The target is a spore coat protein from Bacillota. The site lies mostly on its strands, where tryptophan and aliphatic side chains sit alongside polar groups.

Target sequence: MNDIREIVTKAVIGKGKKRFKITSPLNDLRSPADSILGCWIINHKFGARKCDDSVDVKGVYDINVWYSFADNTQTEVARQTIEYDDQVNVHRTIRDCLYEGDEVIARTIQQPTCVDARIEDGEIVVEVEFEIVVEVIGETKMRVSILGPVENDCDTDDEEDEIDQQINPNFLKNSPFRGE

The starting design is a helical minibinder of 94 residues: MSPFAKAFLEAIDMYGEKIKDEPELEELEKVAEELRKIFESGDKSKVEELKQKAIEAGKIIYKALKEMGDESADKQVEFFLEFAKKVIDNFKNQ

Co-folded model of the target and the binder:
Amino acid sequence: MNDIREIVTKAVIGKGKKRFKITSPLNDLRSPADSILGCWIINHKFGARKCDDSVDVKGVYDINVWYSFADNTQTEVARQTIEYDDQVNVHRTIRDCLYEGDEVIARTIQQPTCVDARIEDGEIVVEVEFEIVVEVIGETKMRVSILGPVENDCDTDDEEDEIDQQINPNFLKNSPFRGE
Amino acid sequence: MSPFAKAFLEAIDMYGEKIKDEPELEELEKVAEELRKIFESGDKSKVEELKQKAIEAGKIIYKALKEMGDESADKQVEFFLEFAKKVIDNFKNQ
């Protein structure tokens, strides 16, 4: 017969995912553009913060566009930093949680990518898409069955910290490297 | 070498960074070096070789982007090949 214990653990209590599409004009071209030669998006950085029933996401990325000008006789790179501020709706994944903290994990599943670039009146307009997933961390109580023999620990006056890895397989430290 | 050739090689380098974890990276780097040698030679009799190598680079990039699941792969390679066409025309007319 297994012993039943209640544990309190951190868990993902809500999830959200959003695909963003941002259209940006590029300003300050050296000369009116004749052709677009290439478009690259780099240096994406972002942060997330829990708000009520959503997660605020703010970030920046750099648009780089190679273009030709002067009747296609010269080339240049147009560079522009884009800032964004948006929200990701979150749906609950655990119905009964003890505490909805303000901890959120956010990562990209699609880095900002140029999906269209065009010339309008000698100016360049770029469309960028990316996708962000968010997970809201909270605390929940669950009952677990202890396998195998254990010392009598419910009657000890001097309680010691429990080694969670043996009893709660979901006890994990957050990893900052999962979004690569 | 011309500003167009330098820009083209820089564009290939940027694709190399984008696909750095893909098996096609080594292949792309090899083609980029071959392109550099043609550009540095200034030998207009190599125009057809230049065209073939530029198309090869585009195919390598496309394959890598498709394997990465990049939904913009078709558009990016379209941009790259149009760039290549202008670079080749510039090389012919030097």
């Amino acid at each position: 017969m297994n012993d039943i214990r209640e544990i309190v653990t951190k868990a993902v209590i809500g999830k959200g995912k959003k695909r963003f599409k941002i259209t940006s004009p590029l300003n300050d071209l050296r000369s009116p553009a004749d052709s677009i030669l290439g478009c690259w998006i780099i240096n994406h950085k972002f942060g997330a913060r829990k708000c009520d029933d959503s997660v605020d996401v703010k970030g920046v990325y750099d648009i780089n566009v190679w273009y030709s000008f002067a009747d296609n006789t010269q080339t240049e790179v147009a560079r522009q930093t884009i800032e964004y501020d948006d929200q990701v709706n979150v749906h609950r994944t655990i119905r009964d949680c003890l505490y909805e903290g303000d901890e959120v994990i956010a990562r990209t599943i699609q880095q900002p990518t140029c999906v269209d670039a065009r010339i309008e009146d000698g100016e360049i307009v770029v469309e960028v898409e990316f996708e962000i997933v968010v997970e809201v961390i909270g605390e929940t109580k669950m009952r677990v069955s202890i396998l195998g023999p254990v010392e009598n620990d419910c009657d000890t006056d001097d309680e010691e910290d429990e080694i969670d890895q043996q009893i709660n397989p979901n006890f994990l430290k957050n990893s900052p490297f999962r979004g690569e | 070498m011309s500003p167009f050739a330098k820009a083209f090689l820089e564009a290939i380098d940027m694709y190399g960074e984008k696909i750095k974890d893909e098996p096609e990276l080594e292949e792309l780097e090899k083609v980029a070096e071959e392109l550099r040698k043609i550009f540095e030679s200034g030998d207009k009799s190599k125009v057809e070789e230049l065209k073939q190598k530029a198309i090869e680079a585009g195919k390598i990039i496309y394959k890598a982007l498709k394997e990465m699941g990049d939904e913009s792969a078709d558009k990016q390679v379209e941009f790259f090949l149009e760039f290549a066409k202008k670079v080749i025309d510039n090389f012919k007319n030097q």

All structures and outcomes here are computed rather than measured, and real binding may differ.

At the start, binder helix 1 covers the target's tryptophans: A7 and E10 lie against W66, A11 and Y15 against W40, and M14 against both. On binder helix 4, F79 meets target C114, while F83 and K86 meet target L37. Each step makes one replacement in the best binder so far, called the reference.

## Step 1: A11K

A11K, when placed in the reference, shifts predicted binding unfavorably. A11 on helix 1 rests against target W40, and with lysine there the binder has no reliable placement. A long, charged side chain probably fits poorly where a methyl group meets an indole ring. The starting design remains the reference.

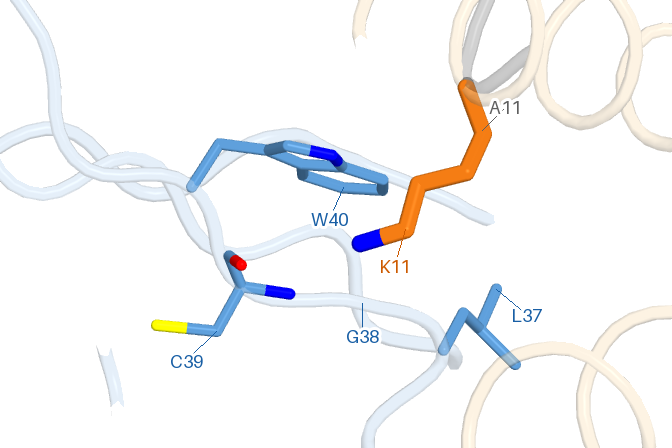
A11K laid onto the earlier pose near target L37, G38, C39 and W40, with the old side chain gray, the new one orange and target residues blue. The close-ups each come from a single predicted structure, whose polar contacts are dashed; the text follows the consensus of the predictions, so the two can differ.

## Step 2: K18Q

For K18Q, the computed consequence is that binding improves. Neither side chain at this helix 1 position keeps a steady contact with the target in this comparison, so the contacts do not explain the gain. The replacement removes a positive charge while keeping the position polar, and it is carried forward.

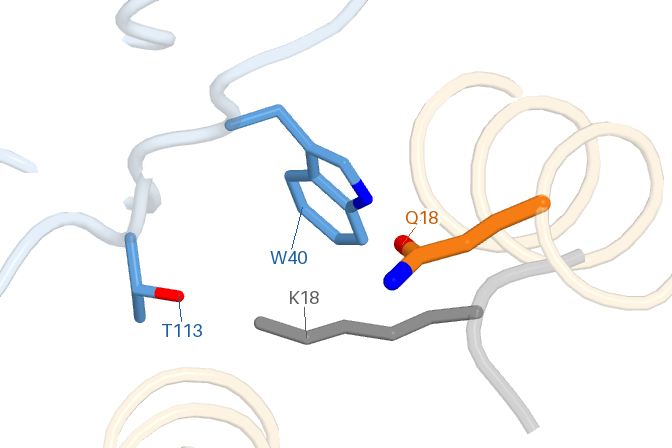
K18Q, shown with target W40 and T113.

## Step 3: F83I

In silico, the F83I variant's affinity declines sharply relative to the reference. From helix 4, the F83 ring lies against target L37, G38 and W66, whereas the variant finds no dependable pose. Glycine leaves room for a flat ring to approach the strand, and the shorter, branched isoleucine probably cannot fill that space. F83 stays.

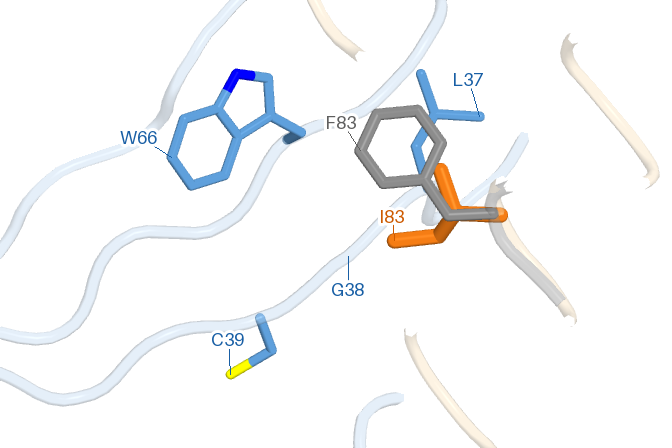
F83I laid onto the earlier pose, with target L37, G38, C39 and W66.

## Step 4: G69L

Placed in the reference, G69L shifts modelled binding strongly for the worse. G69 sits in a binder loop with no lasting target contact, yet leucine leaves the whole pose uncertain. No lost contact accounts for this. The loop may need a backbone shape that glycine adopts more easily than leucine. G69 is retained.

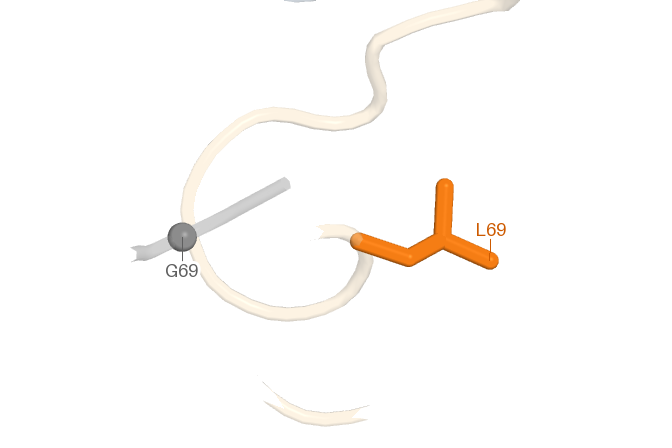
G69L laid onto the earlier pose, with no target residue close enough to draw.

## Step 5: A11L

With A11L, the prediction is that binding worsens. In the current reference A11 only grazes target W66, while leucine reaches target W40 and packs against it. The added hydrophobic contact brings no benefit. Since lysine also loses here, the position may simply favor a small side chain that lets helix 1 sit close. Alanine stays.

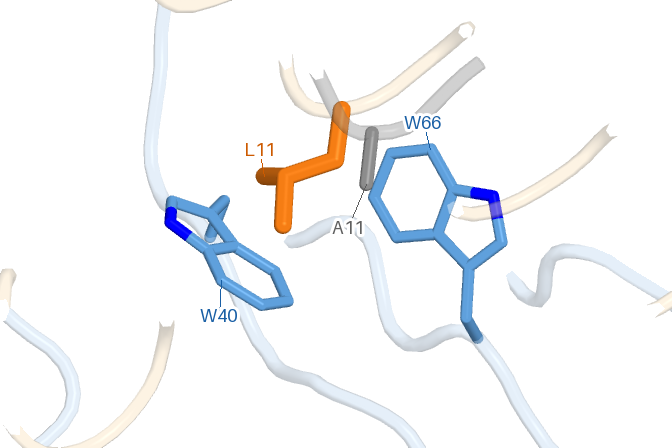
A11L, shown with target W40 and W66.

## Step 6: E10Y

The E10Y variant's computed affinity falls far below that of the reference. E10 on helix 1 lies along target W66, and with tyrosine no convincing complex emerges. An aromatic ring can pair well with tryptophan, but here it may be too bulky and rigid to follow the path of the flexible glutamate. The replacement is dropped.

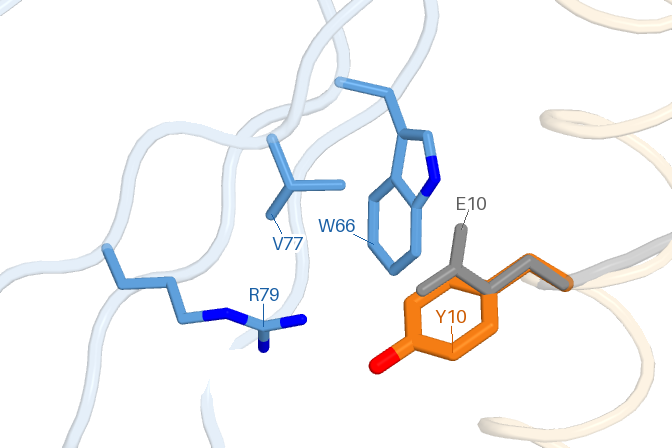
E10Y laid onto the earlier pose, with target W66, V77 and R79.

## Step 7: F83Y

F83Y, introduced into the reference, causes a large unfavorable shift in predicted binding. Phenylalanine's seat against target L37, G38 and W66 gives way to an ill-defined pose. Tyrosine adds only a hydroxyl, which suggests that the ring's tip has no spare room or no partner for a buried polar group. The reference keeps F83.

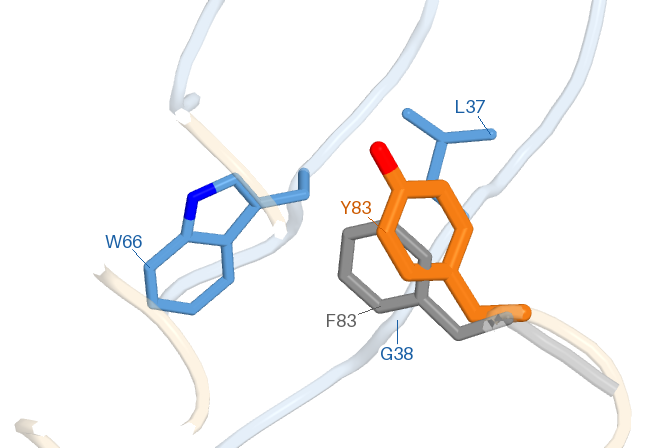
F83Y laid onto the earlier pose, with target L37, G38 and W66.

## Step 8: F80V

For F80V, the modelled result is that binding holds about level. F80 on helix 4 only brushes target W40, and valine makes no persistent contact. This ring seems to add little to the interface, unlike nearby F83. With no clear gain, the reference is unchanged.

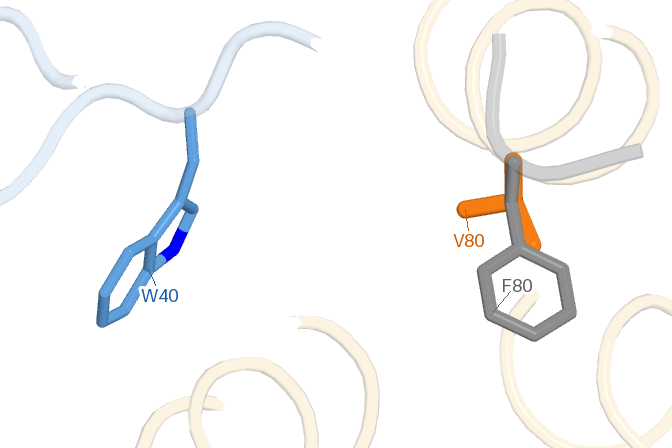
F80V, shown with target W40.

## Step 9: F79N

In silico, the F79N variant's affinity improves over the reference. F79 on helix 4 packs against target C114 and V115, while asparagine hydrogen bonds to the backbone of C114. Elsewhere, binder E10 gains a hydrogen bond to target W66, and binder E71 forms a backbone-to-backbone hydrogen bond with target I109.

An available backbone group on a strand plausibly suits an amide better than a hydrophobic ring, although the more distant bonds may also contribute. F79N joins K18Q in the reference.

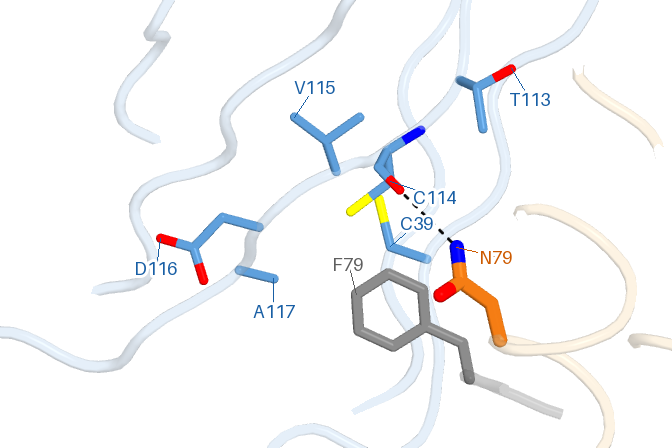
F79N, shown with target C39, T113, C114 and V115.

## Step 10: F83M

F83M, when placed in the reference, moves expected binding in the unfavorable direction. Methionine keeps contact with target G38 and W66 but trades L37 for W40, and the pose shifts. Binder F4 and V87 come against target W66, while F4 leaves target S68. Binder P3 loses its packing with target Q74 and its backbone hydrogen bond to T75.

The flexible methionine appears to seat the binder differently, at a cost to the start of helix 1. It is not kept.

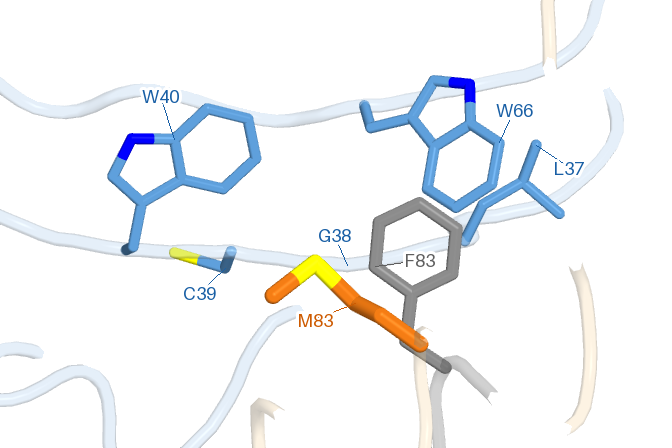
F83M, shown with target L37, G38, C39, W40 and W66.

## Step 11: Q76N

With Q76N, predicted binding improves greatly. Q76 on helix 4 makes only glancing contact with target T113, whereas asparagine settles against target W40. The amide is retained on a side chain one methylene shorter, which may let it fit beside the indole with less flexibility to give up. Q76N is carried forward with K18Q and F79N.

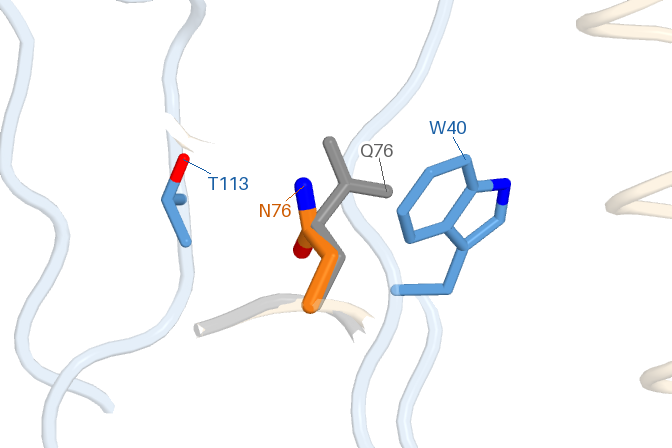
Q76N with the old binder laid onto the new pose, near target W40 and T113.

## Step 12: A32K

The A32K variant's modelled affinity is on par with the reference. Position 32 is on helix 2, and neither alanine nor lysine engages the target steadily. That probably explains why the added length and charge are tolerated. The replacement is not adopted.

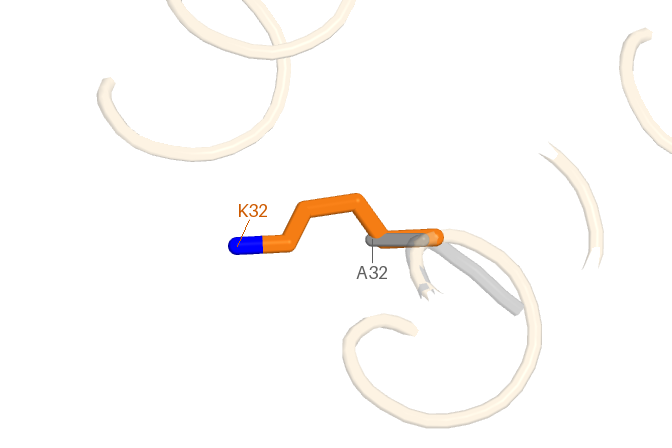
A32K, with no target residue near enough to draw.

## Step 13: F83M

F83M, placed in a reference that now contains N76, shifts computed binding far for the worse. Methionine again exchanges target L37 for W40 while keeping G38 and W66, and the binder moves. Binder F4 gains packing with target W66, binder S72 meets target Q110, and binder N76 hydrogen bonds to target T113. However, binder P3 loses its packing against target Q74 and T75 and its backbone hydrogen bond to T75.

P3 loses contacts in both backgrounds, suggesting that F83 helps orient the whole binder. Phenylalanine stays.

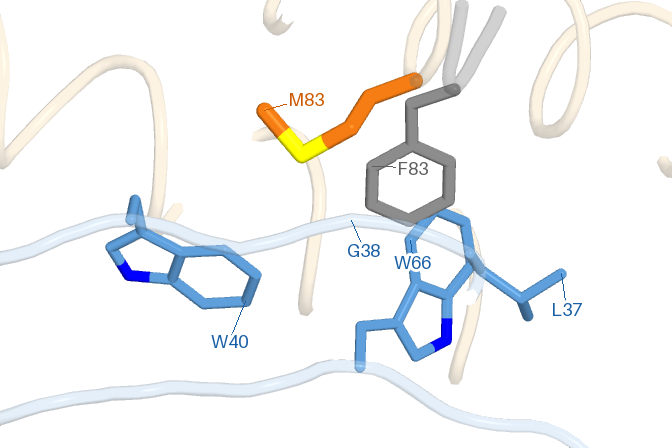
F83M, shown with target L37, G38, W40 and W66.

## Step 14: K59E

For K59E, the prediction is that binding holds roughly steady. Neither side chain at this helix 3 position has a stable target contact. Binder D70 gains a hydrogen bond to the backbone of target Q111, but the charge reversal brings no clear net benefit. The reference keeps K59.

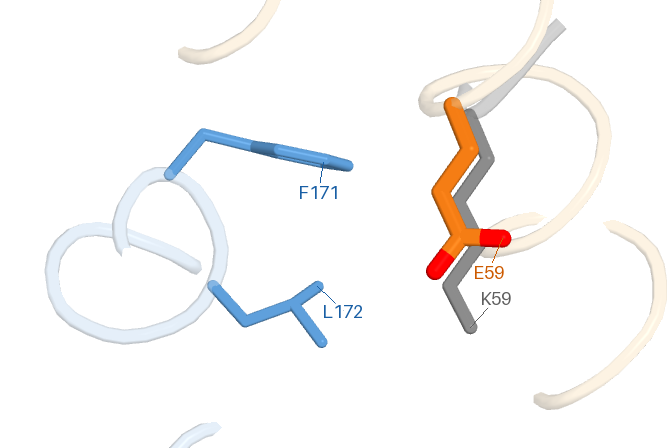
K59E, shown with target F171 and L172.

## Step 15: A7W

In silico, the A7W variant's affinity drops steeply relative to the reference. A7 on helix 1 sits against target W66, and the variant cannot be placed with confidence. A space suited to a methyl group probably cannot take an indole without pushing the helix away. A7 is retained.

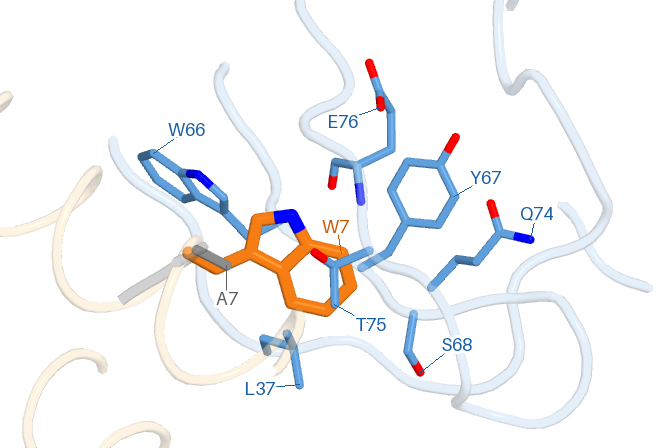
A7W laid onto the earlier pose, with target L37, W66, S68, Q74 and T75.

## Step 16: K86V

K86V, introduced into the reference, shifts predicted binding very unfavorably. K86 on helix 4 hydrogen bonds to the backbone of target I36 and lies along target L37, while the valine variant has no settled pose. Valine lacks both the reach and the terminal amine of lysine, and either loss could matter. K86 stays.

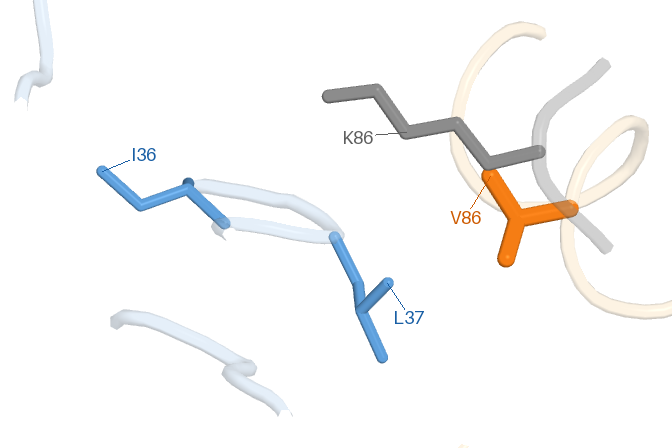
K86V, shown with target I36 and L37.

## The resulting design

The best design is the reference from step 11, carrying K18Q, Q76N and F79N. Its predicted binding is far better than that of the start, and its interface is modelled with confidence.

Final sequence: MSPFAKAFLEAIDMYGEQIKDEPELEELEKVAEELRKIFESGDKSKVEELKQKAIEAGKIIYKALKEMGDESADKNVENFLEFAKKVIDNFKNQ

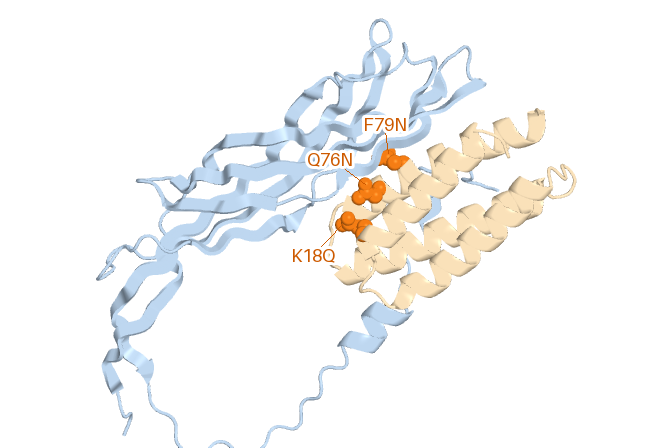
The whole final complex, with the target pale blue, the binder pale orange and the side chains that differ from the start as orange spheres.

## What the target favors

On binder helix 1, the predictions favor small side chains at 7 and 11, both against target W66 in the final model, and glutamate over tyrosine at 10, where it hydrogen bonds to W66. Binder M14 spans target W40, I42, N64 and W66, Y15 covers W40, and P3 and F4 sit around target T75, although these four binder positions are untested. Glutamine is preferred to lysine at 18 and touches target W40 in the final model.

On binder helix 4, they favor phenylalanine at 83 over target L37, G38 and W66, and lysine at 86 reaching the target's I36 backbone. Short amides suit 76, against target W40, and 79, bonded to the target's C114 backbone.

The predictions argue against added bulk at binder positions 7, 10 and 11, against isoleucine, tyrosine or methionine at 83, and against leucine in place of the loop glycine at 69. The replacements tried at 32, 59 and 80, which have little or no target contact, make little predicted difference.